The target was a viral tail assembly chaperone.

Target sequence: MAEDLQKDILHLQEASPERVELEKKAEERQVVDRIIRGVNDVFDKDYDLPEYGLKFTIKIKAPNAIDTGKIHARTAAYLSGMNNYASEYIYLVYQTLSAIRVNGVETPDFLAKDEEIYNLDVLYIIGRDYTDWLSSFRR

Starting minibinder sequence: MSVKEMLAQMYGRILQRMTPRERVAALLGMLEEAEENFAEEFPEFVEELKAEIIREYRELRRQ

The two are predicted to dock like this:
Amino acid sequence: MAEDLQKDILHLQEASPERVELEKKAEERQVVDRIIRGVNDVFDKDYDLPEYGLKFTIKIKAPNAIDTGKIHARTAAYLSGMNNYASEYIYLVYQTLSAIRVNGVETPDFLAKDEEIYNLDVLYIIGRDYTDWLSSFRR
Amino acid sequence: MSVKEMLAQMYGRILQRMTPRERVAALLGMLEEAEENFAEEFPEFVEELKAEIIREYRELRRQ
């Protein structure tokens, strides 16, 4: 029944002992990565892109498992009308935007609102760099 | 693409490298984001996620 399912889901959405254990397990890789590398788990990069007339700083946290799920749900929503046309370029652009919305620590003003973003190339550049940075944790 | 195709791609690309507890956490994150921002647009997706989360969580508890 939907009522039983709703009760079980609500239990996991609240601050229950089971939810706390999930959050703890979701952070285990990041804790180990911080110890091994001795650095903060934040992507932090200054950009100077004169071809776009942009100079900015961006900071994005590394996602835990819960964050990863949120990023992918938001990416799926961004792409819902373009499924047949989504290239790797477009996929990375919207995955990056989603990461900024879920884990952004410092976001430049020109990226603050979805409806005001006109240059997807800048998101692609950030996304390549962020993805490369995340990959360094898995060596 | 459909919701089912999207879940299948995520399982094949992202969730395969996760522990079972990490998978449940990721699915819960997907649900929470969808309910907050997209529930009215994708009601079948939300219901499928709820079912998937409970199935995976119950499997964890049986170990």

Every structure and every effect on binding described here was predicted by a model, and none was measured.

The first candidate carried K50I in helix 3 of the binder, where the lysine had rested against target I9. Computed binding went down sharply, and the model could not place the binder reliably. The original contact did not explain this, since isoleucine would ordinarily suit a hydrophobic neighbor. The starting design remained the current lead.

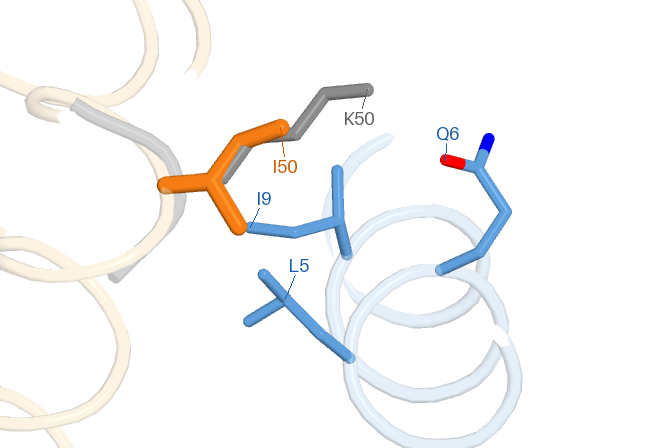
K50I laid onto the earlier design's pose near target L5, Q6 and I9, with the old side chain in gray, the new one in orange and target residues in blue. Dashes in these pictures mark polar contacts in a single prediction; the discussion ignores those that don't recur across predictions.

The second candidate combined M6I, E22W, V24I and E32Q. Binder M6 and V24 had touched target A76 and L22, respectively, while binder E22 and E32 had formed salt bridges with target R29 and R19. The set was predicted to be strongly deleterious and gave no dependable binding geometry. Removing the acidic partners of the arginines may have contributed, but no mutation could be singled out.

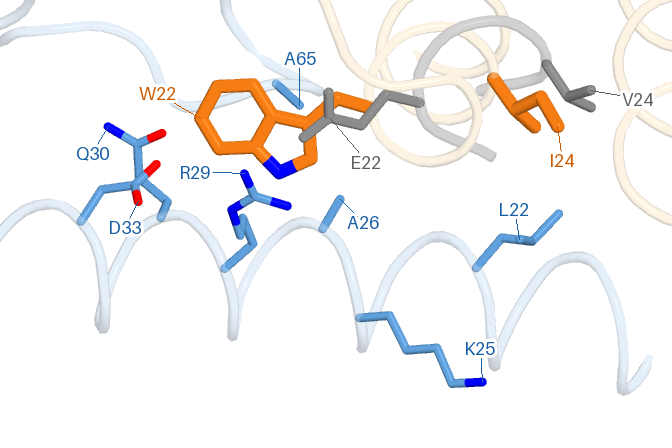
E22W and V24I, with target residues including L22, K25, R29 and A65.

R21F replaced a helix 2 arginine that lay against target K25. The mutation was predicted to be neutral and was not kept. The phenylalanine reached target L22 and A26 as well as K25, so broader contact did not in itself improve computed binding.

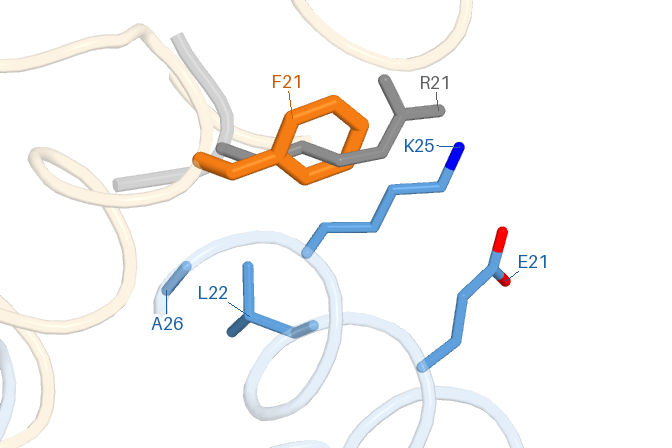
R21F beside target E21, L22, K25 and A26.

E33R reversed the charge of a helix 2 glutamate that had contacted target K70, A73 and R74, forming a salt bridge with R74. This candidate was far less likely to bind, by the model, which found no convincing placement for it. An arginine here probably exchanged an attraction for repulsion from the target's basic K70 and R74.

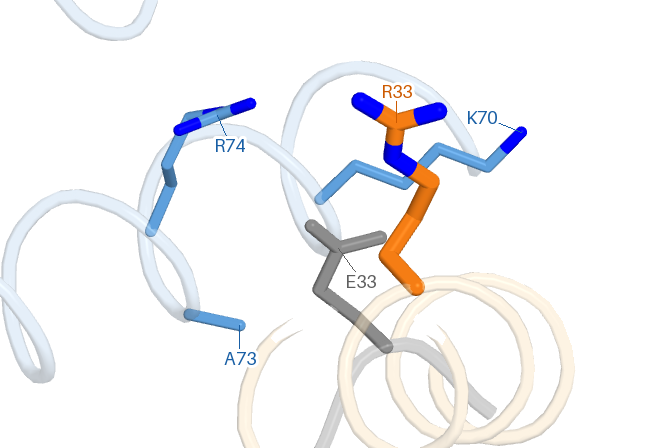
E33R with target K70, A73 and R74.

E35P, also in helix 2, changed a residue that had hydrogen-bonded to target Q13. It was expected to reduce affinity greatly. The proline touched target A77 instead, and binder F38 lost its own contact with that alanine. Proline lacks the backbone amide hydrogen that helices rely on, so it may have distorted the helix besides removing the bond to Q13.

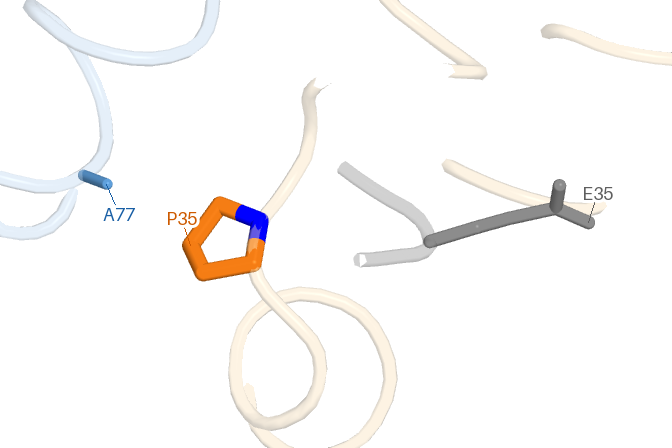
E35P near target A77, with the old binder laid onto the new pose.

The sixth candidate brought together M6I, L28Y, N37W and Y57K. Binder M6 had contacted target A76, binder L28 and Y57 had both met target L12, with Y57 also reaching target E18, and binder N37 had grazed target R74. Computed binding fell steeply, leaving no trustworthy model of the complex. Disturbed packing around target L12 was one possible cause, although the mutations could not be separated.

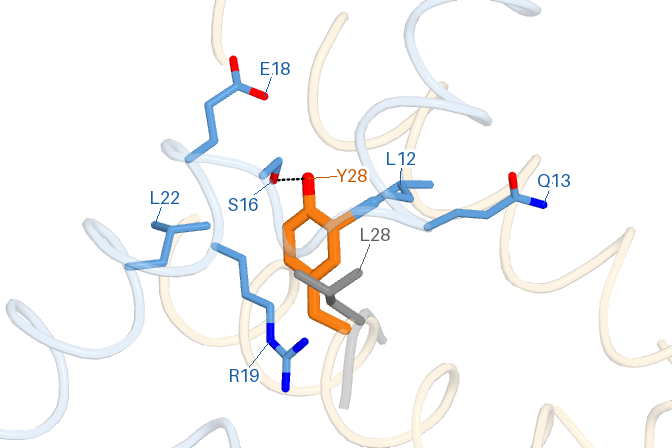
L28Y among target residues including L12, Q13, R19 and L22.

A26Y enlarged a helix 2 alanine that had only brushed target A65, I66 and G69. The mutation was predicted to be beneficial, and this candidate became the current lead. The tyrosine lay against target T68, G69 and H72 and hydrogen-bonded to H72, while binder I14 and M18 lost their contacts with H72 and T68, respectively. Because glycine has no side chain, target G69 probably left a hollow that the ring could fill.

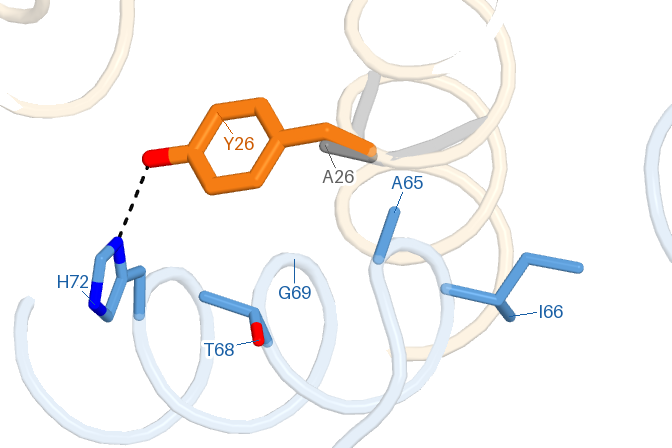
A26Y with target A65, I66, T68, G69 and H72.

On this background, E47Q removed the charge of a helix 3 residue that had no persistent contact with the target. Computed binding was essentially unchanged, and the mutation was dropped. The glutamine likewise found no partner, and the loss of a contact between binder L31 and target I9 carried no evident cost.

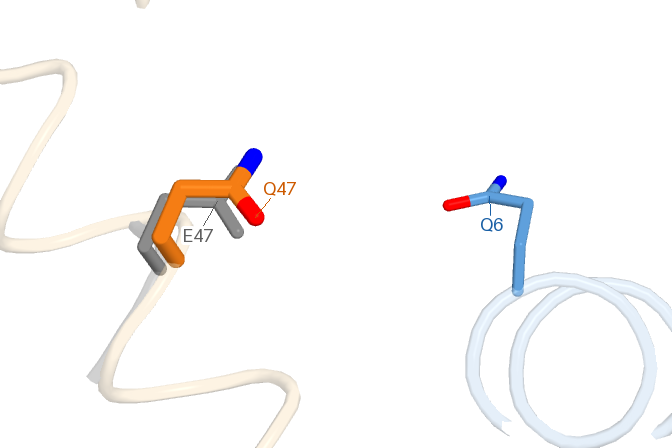
E47Q near target Q6.

R61Q altered an arginine near the end of helix 3 that did not regularly touch the target. It was predicted to be harmless but brought no gain, so the current lead stood. The glutamine also stayed clear of the target, consistent with a position outside the interface.

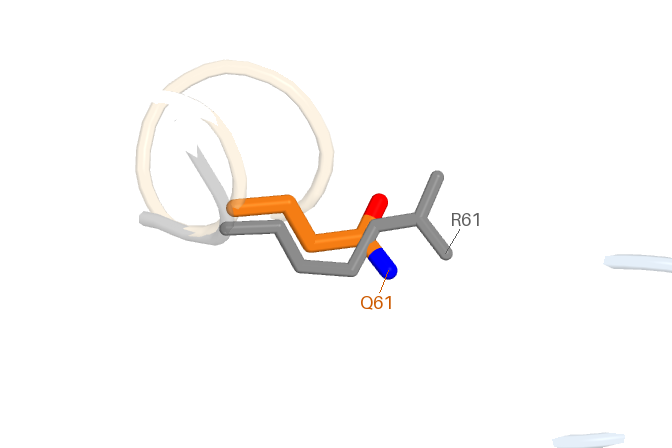
R61Q, with no target residue close enough to be drawn.

V3I lengthened a helix 1 side chain that had no stable target contact. It was expected to enhance affinity and joined A26Y in the current lead. The isoleucine only skimmed target A76 and A77, but binder M6 regained its packing against A76. The benefit may therefore have been indirect, arising from the way helix 1 was seated.

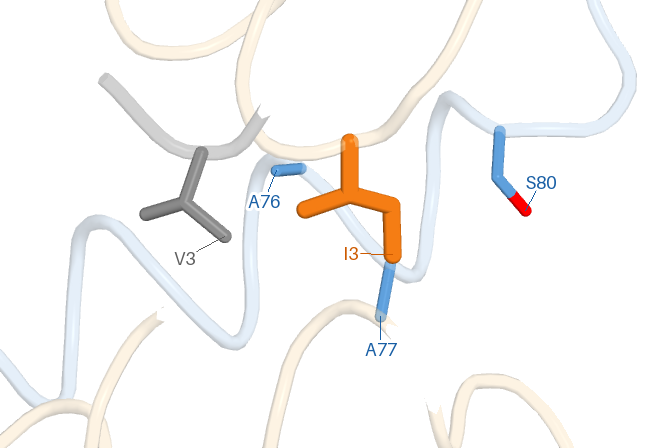
V3I near target A76, A77 and S80, with the old binder laid onto the new pose.

Y26G removed the binder side chain that covered target T68, G69 and H72. The mutation was predicted to be very harmful. Glycine made only glancing contact with target A65, I66 and G69, and binder Y11 parted from target Y91. Gains elsewhere, including binder I14 against target H72, did not compensate. Loss of the ring and its hydrogen bond was the likely cause, perhaps compounded by glycine's tendency to weaken helices.

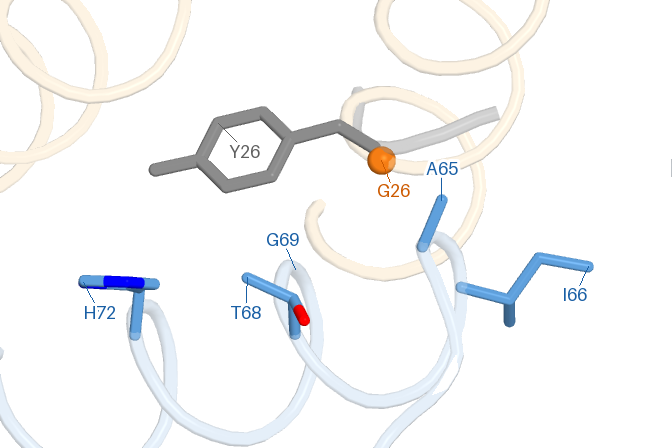
Y26G with target A65, I66, T68, G69 and H72.

M6Q put a polar amide in place of the helix 1 methionine that sat against target A76 and L79. Computed binding went down. The glutamine made no lasting contact and binder Y11 again left target Y91, although binder R17 and M18 gained contacts with target R29 and A65, respectively. The nonpolar patch formed by A76 and L79 appeared to prefer a hydrophobic partner.

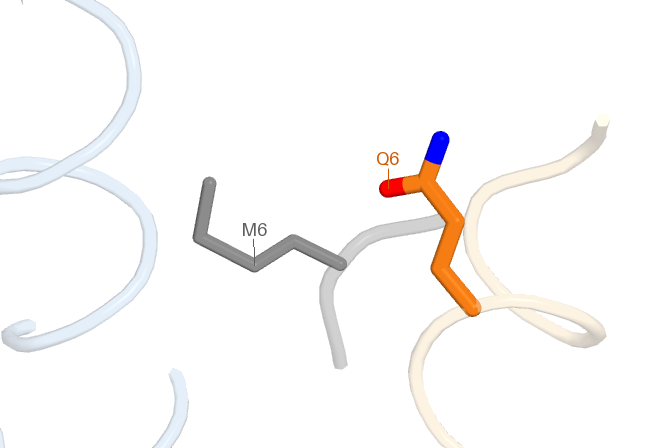
M6Q, with the old binder laid onto the new pose and no target residue near enough to be drawn.

The thirteenth candidate combined M6N, I14Y, A25M and G29E. Binder M6 had packed against target A76 and L79, and binder A25 against target I66. Binder I14 had lightly touched target H72, as binder G29 had target I66, G69 and K70. By the model, the candidate was much less likely to bind, and its position on the target was uncertain. A polar residue at binder position 6 and crowding at positions 25 and 29 were plausible but inseparable causes.

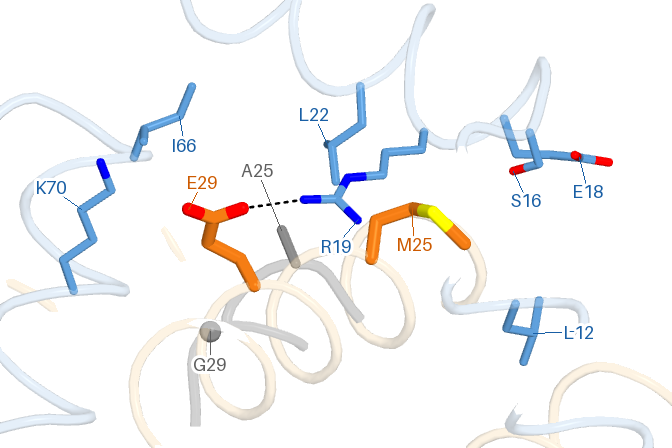
A25M and G29E, with target residues including R19, L22, I66 and K70.

F38L shrank a helix 2 residue that had contacted target A73, R74 and A77. The predicted effect was neutral, and the current lead kept its phenylalanine. Leucine retained only the contact with A77. New interactions elsewhere, including binder Y11 against target Q95 and a salt bridge from binder E32 to target K70, may have offset the lost packing.

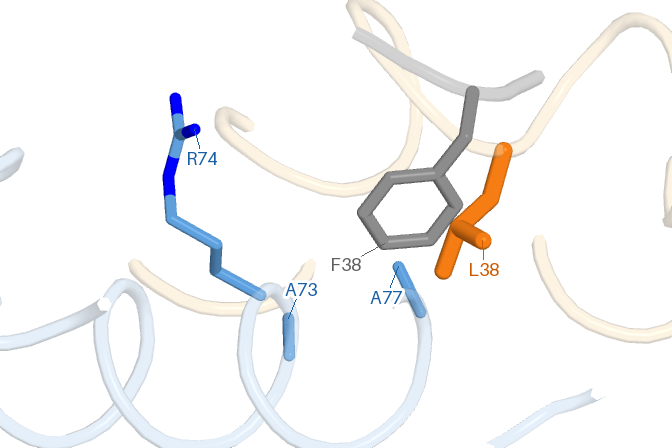
F38L beside target A73, R74 and A77.

Y26V substituted a short, branched side chain for the binder tyrosine lying on target T68, G69 and H72. It was expected to reduce affinity substantially. Valine touched target A65 and T68 but not G69 or H72. Among other rearrangements, binder Y11 lost target Y91 and binder A25 lost target I66. Together with the alanine and glycine results, this suggested that the site rewarded tyrosine's reach, its hydrogen bond to H72, or both.

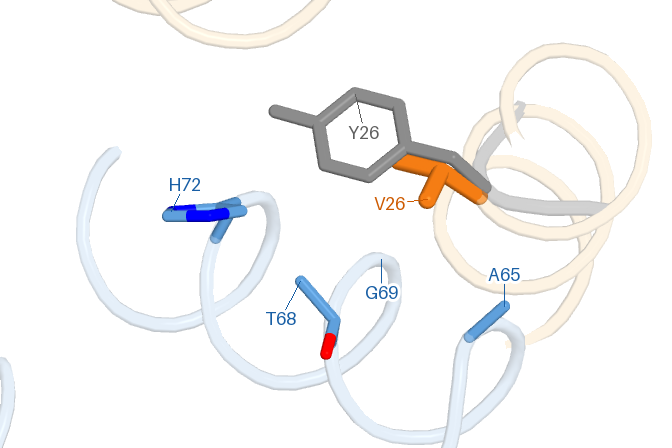
Y26V with target A65, T68, G69 and H72.

The sixteenth candidate carried L31R, F42Q, E47K and K50I. Binder L31 had rested on target I9, which binder K50 by then only grazed. Binder F42, in the loop after helix 2, had lain against target A77 and S80, and binder E47 had no regular partner. The combination was predicted to be helpful, and all four mutations entered the current lead.

Binder Q42 stayed against target A77 and hydrogen-bonded to its backbone and to target S80, while binder F45 settled onto target A76, A77 and S80. Binder I50 packed against target I9, and binder R31 met target L12 despite the nearby positive charge of target R19. Binder E32, E35 and F38 lost their interactions with target R19, Q13 and A73, respectively. The new hydrogen bonds and packing may have outweighed these losses, but no single mutation could be credited. K50I had been predicted to be strongly deleterious in the starting design, so its effect probably depended on the surrounding sequence.

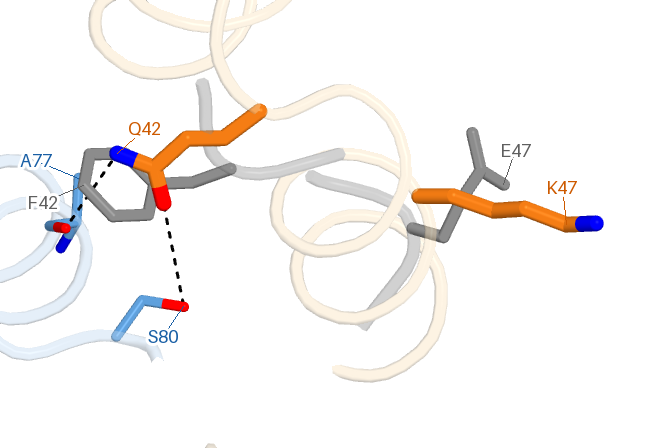
F42Q and E47K with target A77 and S80, the old binder being laid onto the new pose.

G29A added a methyl group where binder helix 2 made faint contact with target I66, G69 and K70. Computed binding declined, and the mutation was not retained. The alanine packed against I66 and the binder shifted. Its M10 gained target H72 and A76, its M18 gained target A65, and its L49 lost target A73. Even a methyl group may have been too large for the close approach that glycine allowed.

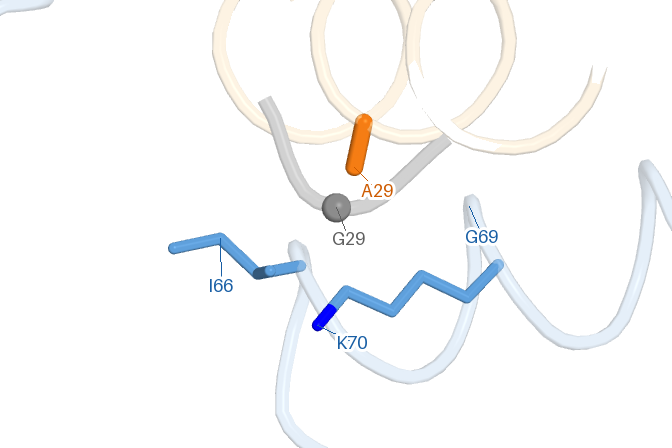
G29A facing target I66, G69 and K70.

K4R exchanged one basic residue for another at a helix 1 position with no consistent target contact. It was predicted to be neutral and was not carried forward. The arginine did not engage the target either, and a restored salt bridge between binder E32 and target R19 brought no clear gain.

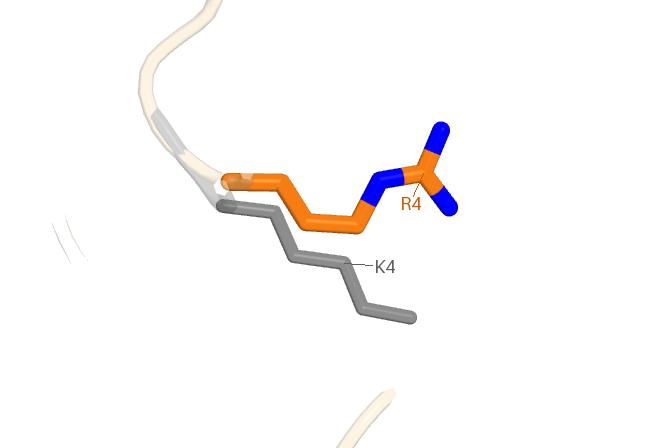
K4R, with no target residue close enough to be shown.

The best design overall was the sixteenth candidate, which differed from the start by V3I, A26Y, L31R, F42Q, E47K and K50I. By the model, it was far more likely to bind than the starting design, and its interface was predicted with confidence.

Final sequence: MSIKEMLAQMYGRILQRMTPRERVAYLLGMREEAEENFAEEQPEFVKELIAEIIREYRELRRQ

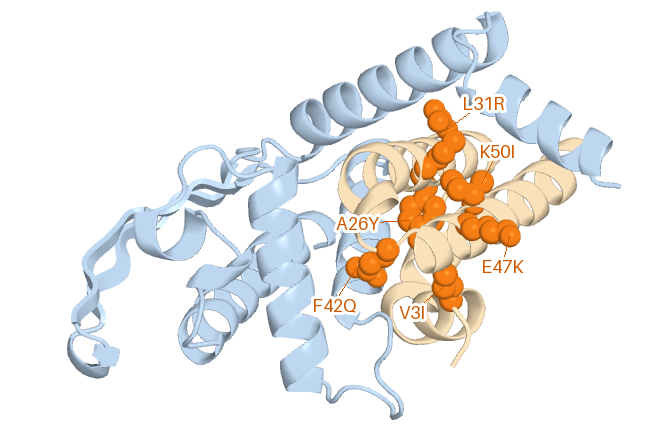
The whole final complex, with the target in pale blue, the binder in pale orange and side chains that differ from the start as orange spheres.

Overall, the predictions favored a binder whose helix 2 fitted closely against the target helix spanning A65 to L79. The clearest preference was for tyrosine at binder position 26, covering target T68 and G69 and hydrogen-bonding to target H72. Glycine was preferred at binder position 29, as was glutamate at position 33 opposite target K70 and R74. In helix 1, the predictions favored a hydrophobic methionine at position 6, against target A76, and isoleucine at position 3.

Other features of the best predicted interface were not shown to help individually. Binder E22, E32 and R58 formed salt bridges with target R29, K70 and D8, and binder Q42 supplied hydrogen bonds to target A77 and S80. Hydrophobic binder residues M30, F38, F45 and L49 covered the surface around target A73 and A77, with leucine tolerated at position 38, while binder I50, I54 and Y57 covered target I9 and L12.

The predictions disfavored small side chains at binder position 26, added bulk at 29, a positive charge at 33, a polar residue at 6 and proline at 35. They accepted isoleucine at 50 only in the company of other mutations, and showed no benefit from the single mutations tried at the noncontacting positions 4, 47 and 61.